The binding site on this DUF7684 domain-containing protein from Pseudomonadota poses a mixed chemical problem: acidic side chains lie beside exposed nonpolar ones, spread over helices, strands and loops. A binder has to cover the nonpolar surface while leaving the charges paired or solvated. The variants ranked here belong to a 68-residue helical minibinder. All structures and effects on binding are computed rather than measured.

Target sequence: MPNPAEYLHLRPESPLPPVTAQAPYRAVAVIDAEVSWSWQVELSNWLVRSGCLYMMAWGLNCSSWDDSVDVANIEQFEPANIPEDKFVMTTWHADKPLSEAFWFSKNCASHPVVKLDRIVVIHIAAEAREKELLTAYREA

Starting binder: QSEKELEEHKKMKESKVVKVLTIIAIMRLGTPRGKEIVKKIKEKVEKYPDLKEGRELLKFLEEYLKNN

Predicted starting complex, target first:
């Protein structure tokens, strides 16, 4: 059953959208550009604060994004107990095509206690590729 | 999906939990409540006896508690 994906284009080092209360979601981070560490941390914090509970990283340095989101999730909670319904699942998909990450997001990326109905493609790139990526998502 | 893919996904979820527990331990050992936090992490990691990284974390936590 296809879930229509949302698409968000983010240019490296650009301001992030405001955080608003939203339903929790899954994100496929398509990392098409290198970014500074400080911006990566900023975006990782934004993902967690905006309701991401499952982040699947694909592309440049994707394993480091798995790490930065983990740290962002931990930093929300003192003394280091993350509530089960706020625990952010993360994966990274190196040495595989983007279609595998999209397939994983549709078929495997369930959260243990929260139903995740939204999927957002977070496209980190100099230029948007919305039609191309959403087509690839649907066809995966 | 194949039974192999489901088993791999389960192992990935469990490894993720152990990774997060390891990060928490590293970040909090030097705090005033470090010993209390370590005891809580130990209880959680004991749920993953089949994971090498879980057994390694458990050994580390037990040594910490013995010496502190």
């Amino acid at each position: 059953m296809p879930n229509p994906a949302e698409y968000l284009h983010l240019r490296p080092e650009s301001p992030l959208p405001p955080v608003t209360a939203q339903a929790p979601y899954r994100a496929v981070a398509v990392i098409d550009a290198e970014v500074s560490w400080s911006w990566q941390v900023e975006l990782s914090n934004w993902l967690v604060r905006s309701g991401c509970l499952y982040m699947m990283a694909w592309g440049l340095n994707c394993s480091s994004w798995d790490d930065s989101v983990d740290v962002a999730n931990i930093e929300q909670f003192e003394p280091a107990n993350i509530p089960e319904d706020k625990f952010v699942m993360t994966t990274w998909h190196a040495d595989k095509p983007l279609s595998e990450a999209f397939w994983f997001s549709k078929n495997c990326a369930s959260h243990p206690v929260v139903k995740l109905d939204r999927i957002v493609v977070i496209h980190i790139a100099a230029e948007a590729r919305e039609k191309e990526l959403l087509t690839a998502y649907r066809e995966a | 999906q194949s039974e192999k893919e489901l088993e791999e996904h389960k192992k990935m979820k469990e490894s993720k939990v152990v990774k997060v527990l390891t990060i928490i331990a590293i970040m909090r050992l030097g705090t005033p409540r470090g010993k209390e936090i370590v005891k809580k992490i130990k209880e959680k990691v004991e749920k993953y006896p089949d994971l090498k990284e879980g057994r390694e974390l458990l050994k580390f936590l037990e040594e910490y508690l013995k010496n502190n």

Each round applies one or more swaps to the working design, the best binder so far.

## Round 1: I24T

Binder Ile24, in the first helix, rests against target Ile74 and Ala80. The prediction is that I24T leaves the binder holding the target more tightly, and the swap is carried forward.

Thr24 keeps only the Ala80 contact, while binder Lys13 trades a hydrogen bond to target Ser110 for packing against target Pro112. A smaller side chain may let the helix settle differently, though the contacts offer no clear explanation.

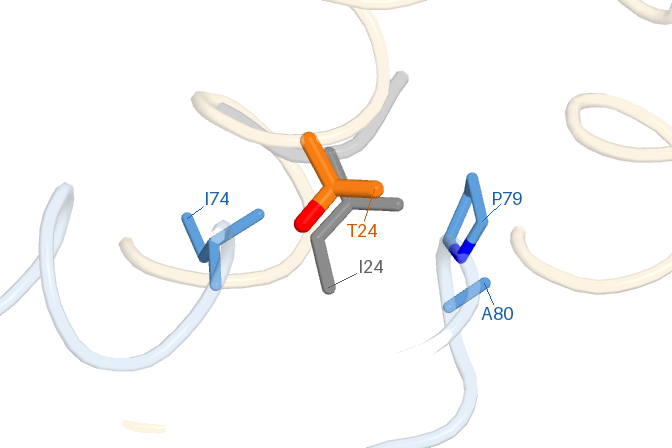
I24T beside target Ile74, Pro79 and Ala80, with the old side chain gray, the new one orange and target residues blue. Each close-up shows one of several predicted models, with close polar atoms joined by dashes; the text counts only contacts that most of the models share.

## Round 2: K40Y

Binder Lys40, in the second helix, only grazes target Pro79 and Ala80. In this binder, K40Y is predicted to reduce binding sharply, and Lys40 stays.

The variant cannot be placed reliably on the target, so its contacts are unknown. A rigid, uncharged ring may suit this acid-bearing target loop less well than a flexible, positive chain.

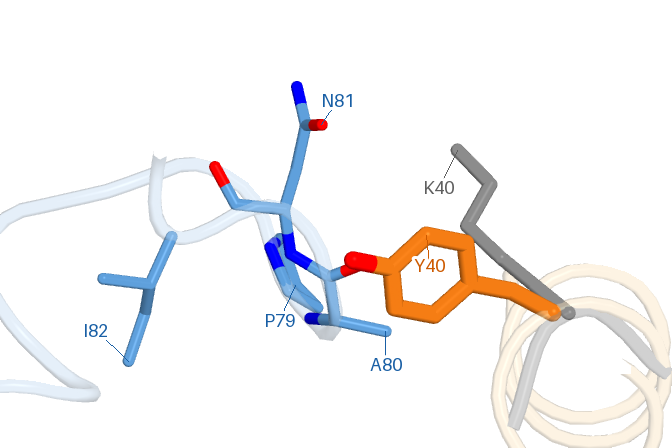
K40Y laid onto the earlier pose, near target Pro79, Ala80, Asn81 and Ile82.

## Round 3: E5S+V20S+R33W

Binder Glu5 has no steady target contact, Val20 sits against target Asp70, Ile74 and Phe87, and Arg33, in the binder's loop, forms a salt bridge with target Glu78. Relative to the working design, computed affinity is greatly lowered, and the swaps are dropped.

No dependable pose emerges. Losing nonpolar packing at position 20 and the charge pair at 33 could both matter, but their effects are not separated.

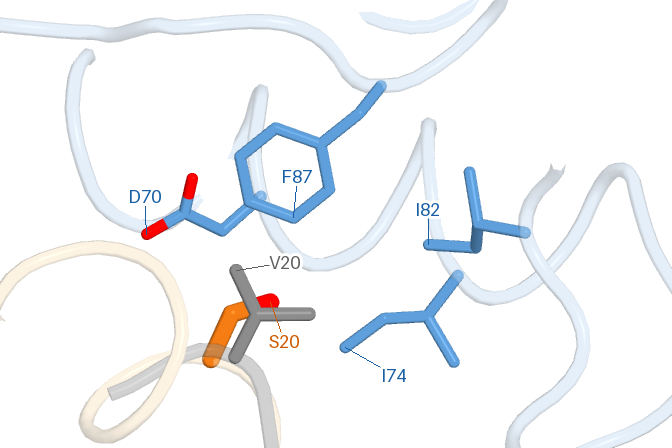
V20S laid onto the earlier pose, among target Asp70, Ile74, Ile82 and Phe87.

## Round 4: R28Y

Binder Arg28, late in the first helix, lies against target Pro79. With the working design as the baseline, R28Y raises predicted affinity by a large margin and is kept.

Tyr28 meets the same proline. Aromatic rings often pack favorably on proline rings, so the gain plausibly reflects a better version of an existing contact.

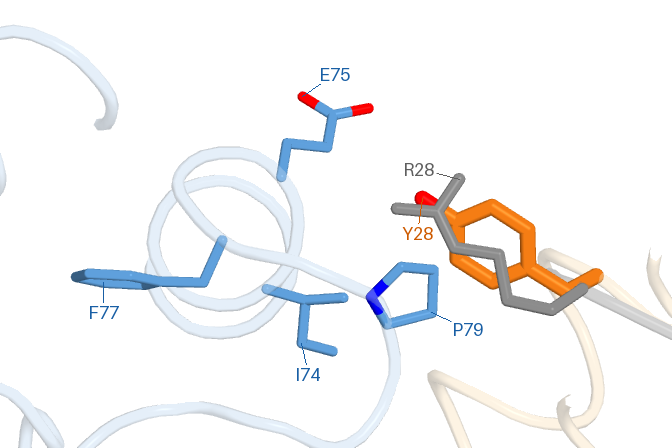
R28Y with target Ile74, Glu75, Phe77 and Pro79.

## Round 5: K4E+K13Y+V38A

Binder Lys13, in the first helix, touches target Pro112, whereas binder Lys4 and Val38, one in each helix, make no lasting target contact. The modelled effect on the binder's hold is a tightening, and all three swaps are carried forward.

Tyr13 retains Pro112 and adds target Phe87 and Met89, while Glu4 and Ala38 stay off the interface. An uncharged residue on this nonpolar patch is a reasonable explanation, although no swap is tested alone.

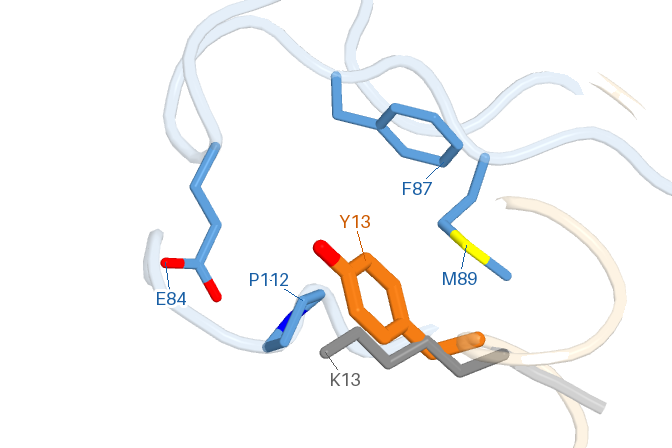
K13Y with target Glu84, Phe87, Met89 and Pro112.

## Round 6: H9K

Binder His9, early in the first helix, brushes target Asn107, Cys108 and Ser110. The H9K mutant is expected to bind less avidly than the working design and is set aside.

Lys9 finds no steady partner, and the binder adopts a different pose. A full positive charge may be unwelcome beside these neutral residues, but the faint contacts lost do not explain the result.

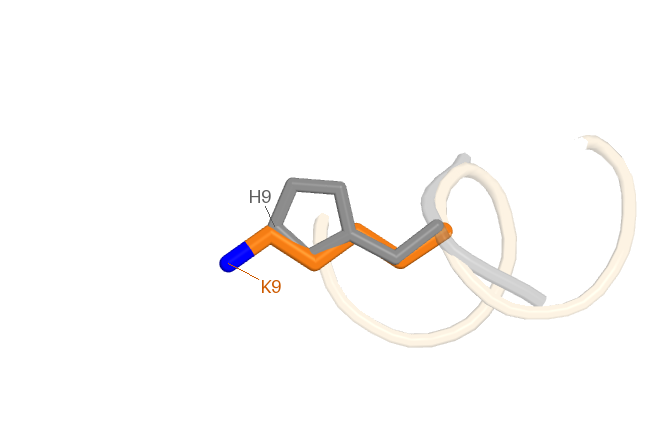
H9K with the old binder laid onto the new pose and no target residue near enough to draw.

## Round 7: I37V

Binder Ile37, in the second helix, leans on target Pro79. I37V probably leaves the binder holding the target about as tightly, according to the prediction, so Ile37 remains.

Val37 still reaches Pro79, and binder Arg33 now touches it too. The extra methyl group of isoleucine appears dispensable.

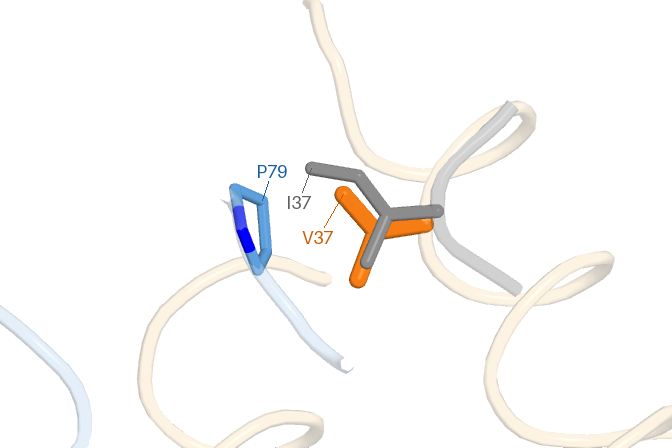
I37V beside target Pro79.

## Round 8: K40R

Binder Lys40 skims target Pro79, Ala80 and Asn81. In this binder, K40R does not appreciably alter predicted binding and is not adopted.

Arg40 forms a salt bridge with target Glu78 and a hydrogen bond to the Pro79 backbone. Such polar bonds compete with water, which may be why they bring no clear gain.

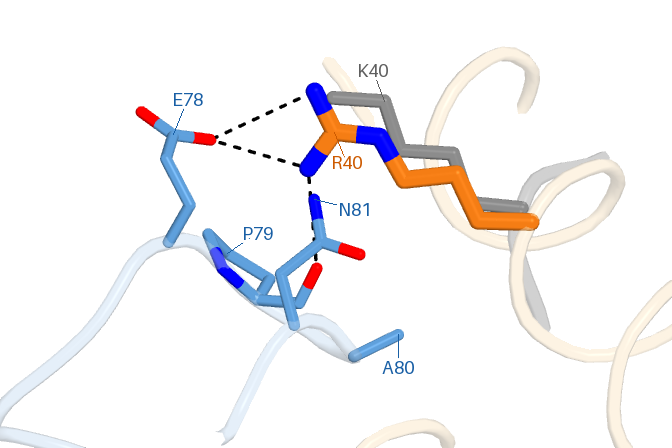
K40R with target Glu78, Pro79, Ala80 and Asn81.

## Round 9: H9V

Consider H9V, which replaces the binder histidine lying loosely against target Asn107, Cys108 and Ser110. Computed affinity is neither clearly raised nor lowered, and the working design stands.

Val9 makes only a glancing contact with Ser110, suggesting that the histidine ring contributes little.

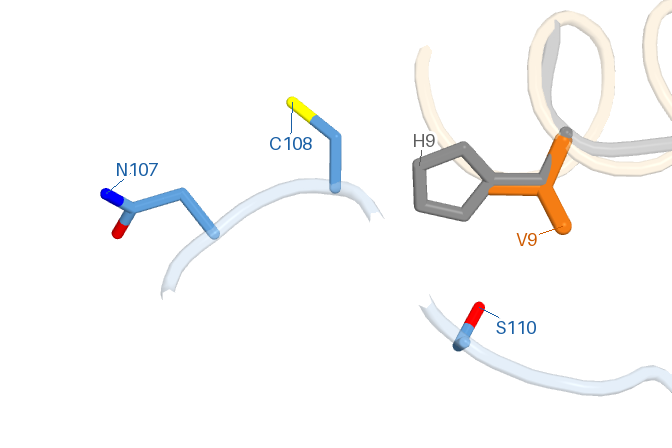
H9V near target Asn107, Cys108 and Ser110.

## Round 10: Y13H

Binder Tyr13 covers target Phe87, Met89 and Pro112. Against the working design, Y13H keeps predicted affinity near baseline, and Tyr13 is retained.

His13 touches the same residues. A smaller ring seems sufficient, with no need for the tyrosine hydroxyl.

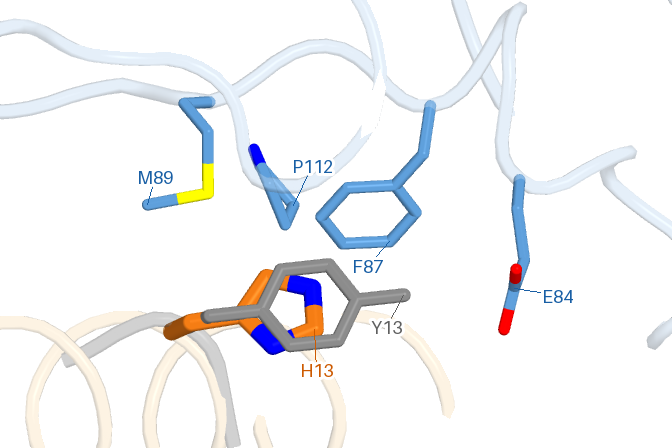
Y13H with target Glu84, Phe87, Met89 and Pro112.

## Round 11: H9L+I23N+R33Y

Binder His9 lightly touches the target around Cys108, Ile23 in the first helix presses on target Asp70 and Ile74, and Arg33 pairs with target Glu78. With these swaps, the modelled hold is far looser, and none is kept.

The pose changes: Leu9 has no stable contact, Asn23 meets target Phe87, and Tyr33 lies on target Cys108 while hydrogen bonding to the backbone of target Asn107. Removing a nonpolar contact and a salt bridge together may undermine the original arrangement, though no single swap can be blamed.

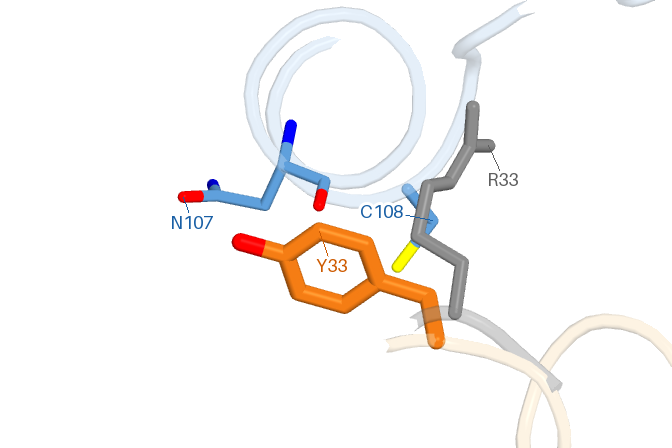
R33Y near target Asn107 and Cys108, with the old binder laid onto the new pose.

## Round 12: H9Q

Glutamine replaces binder His9, which sits at the fringe of target Asn107, Cys108 and Ser110. The H9Q mutant is expected to bind much as the working design does, so His9 stays.

Gln9 hydrogen bonds to Ser110. That bond may simply replace one made to water.

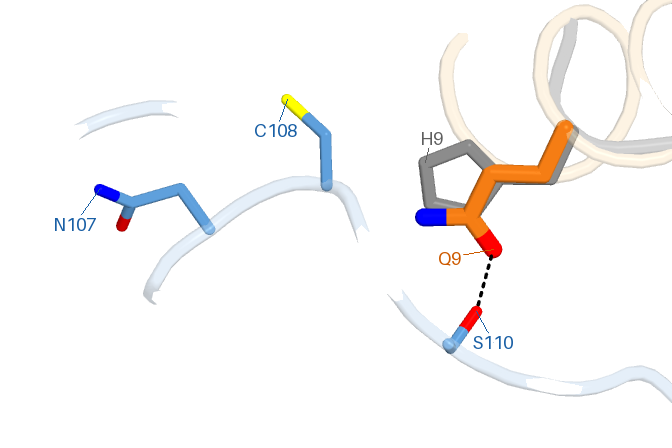
H9Q near target Asn107, Cys108 and Ser110.

## Round 13: H9Y

This swap puts a larger ring where binder His9 grazes target Asn107, Cys108 and Ser110. H9Y is predicted to leave binding about as tight and is not carried forward.

Tyr9 rests on Cys108 and hydrogen bonds to the Asn107 backbone. Closer contact at this edge apparently adds little.

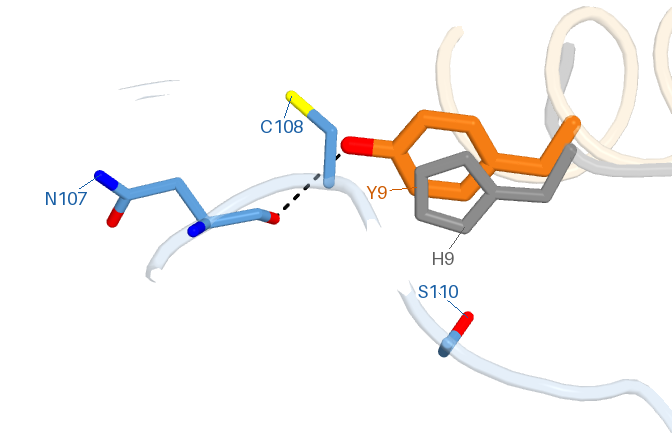
H9Y near target Asn107, Cys108 and Ser110.

## Round 14: V17L

Binder Val17, in the first helix, abuts target Phe87. In this binder, V17L leaves computed binding essentially unaltered, and Val17 remains.

Leu17 keeps that contact, and binder His9 gains a hydrogen bond to target Ser110. Either aliphatic side chain seems adequate against the phenyl ring.

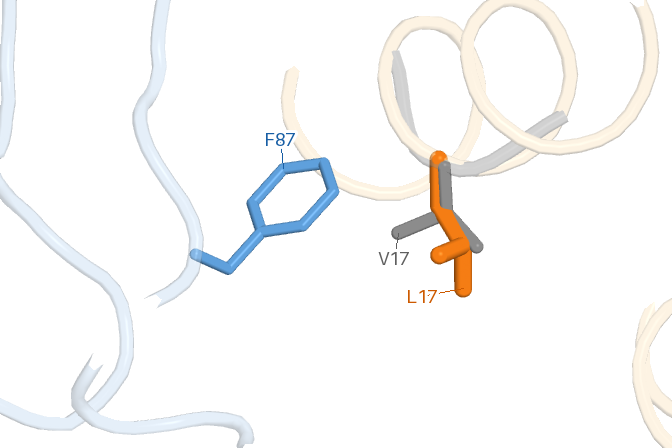
V17L beside target Phe87.

## Round 15: Y28M+I37W+K40F

Binder Tyr28 and Ile37 both contact target Pro79, while Lys40 skims the target loop from Pro79 to Asn81. Relative to the working design, predicted affinity is steeply lowered, and the swaps are discarded.

Met28 and Trp37 still touch Pro79, and Phe40 meets target Ala80. However, binder Met27 loses target Val71, and binder Arg33 loses its salt bridge to target Glu78. Bulky rings on the second helix may crowd the loop, and losing the ring at 28 or the charge at 40 may also count.

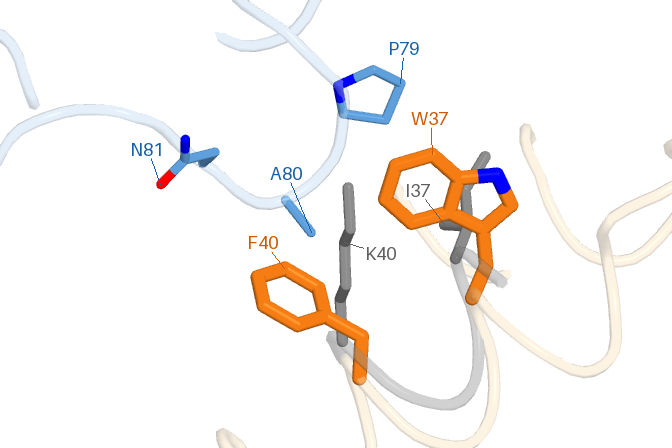
K40F and I37W with target Pro79, Ala80 and Asn81.

## Round 16: Y13M+I23L+M27S

Along the binder's first helix, Tyr13 covers target Phe87, Met89 and Pro112, Ile23 meets target Asp70 and Ile74, and Met27 spans target Val71, Ile74 and Glu75. With the working design as the baseline, the swaps greatly lower computed affinity and are not kept.

The pose shifts, bringing Met13 onto target Val71. Leu23 and Ser27 have no steady contacts, and binder Met12 leaves target Phe104. Reduced packing around target Ile74 is a likely cause, but the individual contributions are unresolved.

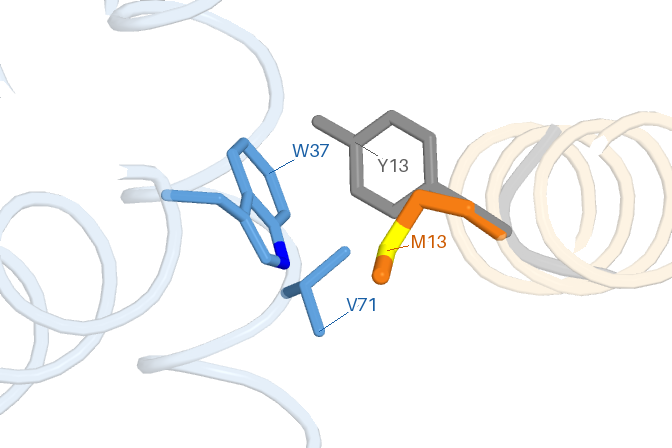
Y13M near target Trp37 and Val71, with the old binder laid onto the new pose.

## Round 17: Y13V

Valine replaces binder Tyr13, whose ring lies across target Phe87, Met89 and Pro112. The predicted hold is neither noticeably tighter nor looser, and Tyr13 stays.

Val13 gives up Phe87 but keeps Met89 and Pro112. With tyrosine, histidine and valine ranking alike, this position seems to need neither a ring nor the Phe87 contact.

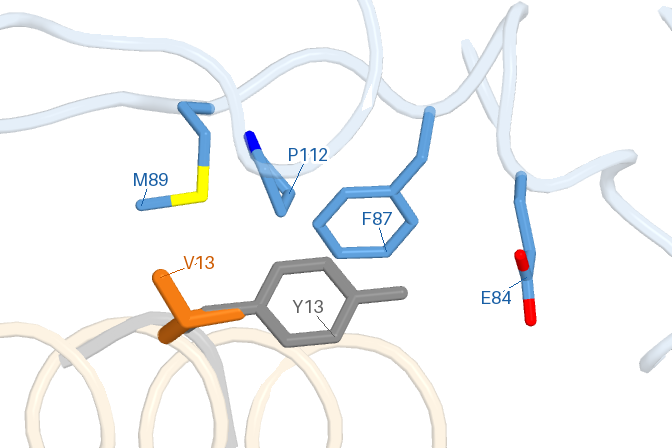
Y13V with target Glu84, Phe87, Met89 and Pro112.

## The resulting design

The best design overall carries K4E+K13Y+I24T+R28Y+V38A. It is predicted to bind far better than the start, with a confidently modelled interface.

Final binder: QSEEELEEHKKMYESKVVKVLTITAIMYLGTPRGKEIAKKIKEKVEKYPDLKEGRELLKFLEEYLKNN

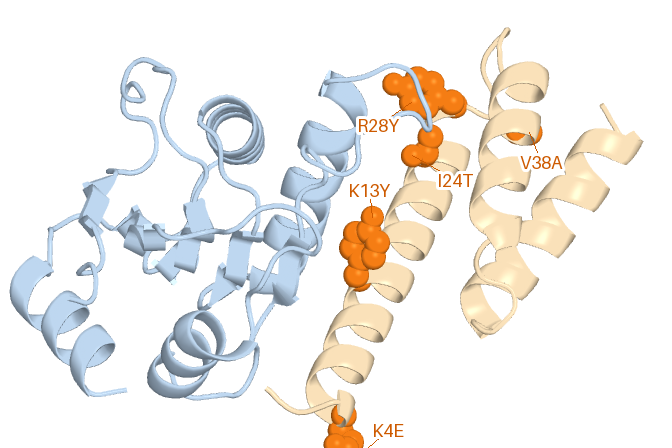
The whole final complex, with the target pale blue, the binder pale orange and side chains that differ from the start as orange spheres.

## What the predictions favor

The binder's first helix carries most of the modelled interface. Its Val17, Val20, Ile23 and Met27 form a nonpolar face over target Phe87, Ile74 and Val71, and its Met12 reaches target Phe104. Binder Lys16 and Lys19 pair with the target's acidic cluster of Asp66, Asp67 and Asp70, although no round tests them.

The predictions favor tyrosine over arginine at binder position 28, against target Pro79, which is the clearest single gain, and threonine over isoleucine at 24. Position 13 accepts varied uncharged side chains that reach target Met89 and Pro112, and modest aliphatic residues suit 17 and 37. Near target Glu78, the preference is for lysine or arginine at binder position 40 and probably arginine at 33. Extra hydrogen bonds at 9 or 40 bring no clear predicted benefit.

The predictions disfavor lysine at binder position 9 and tyrosine at 40. They also argue against small polar residues at 20, 23 or 27 and large aromatics at 33 or 37, although that evidence comes only from combined swaps.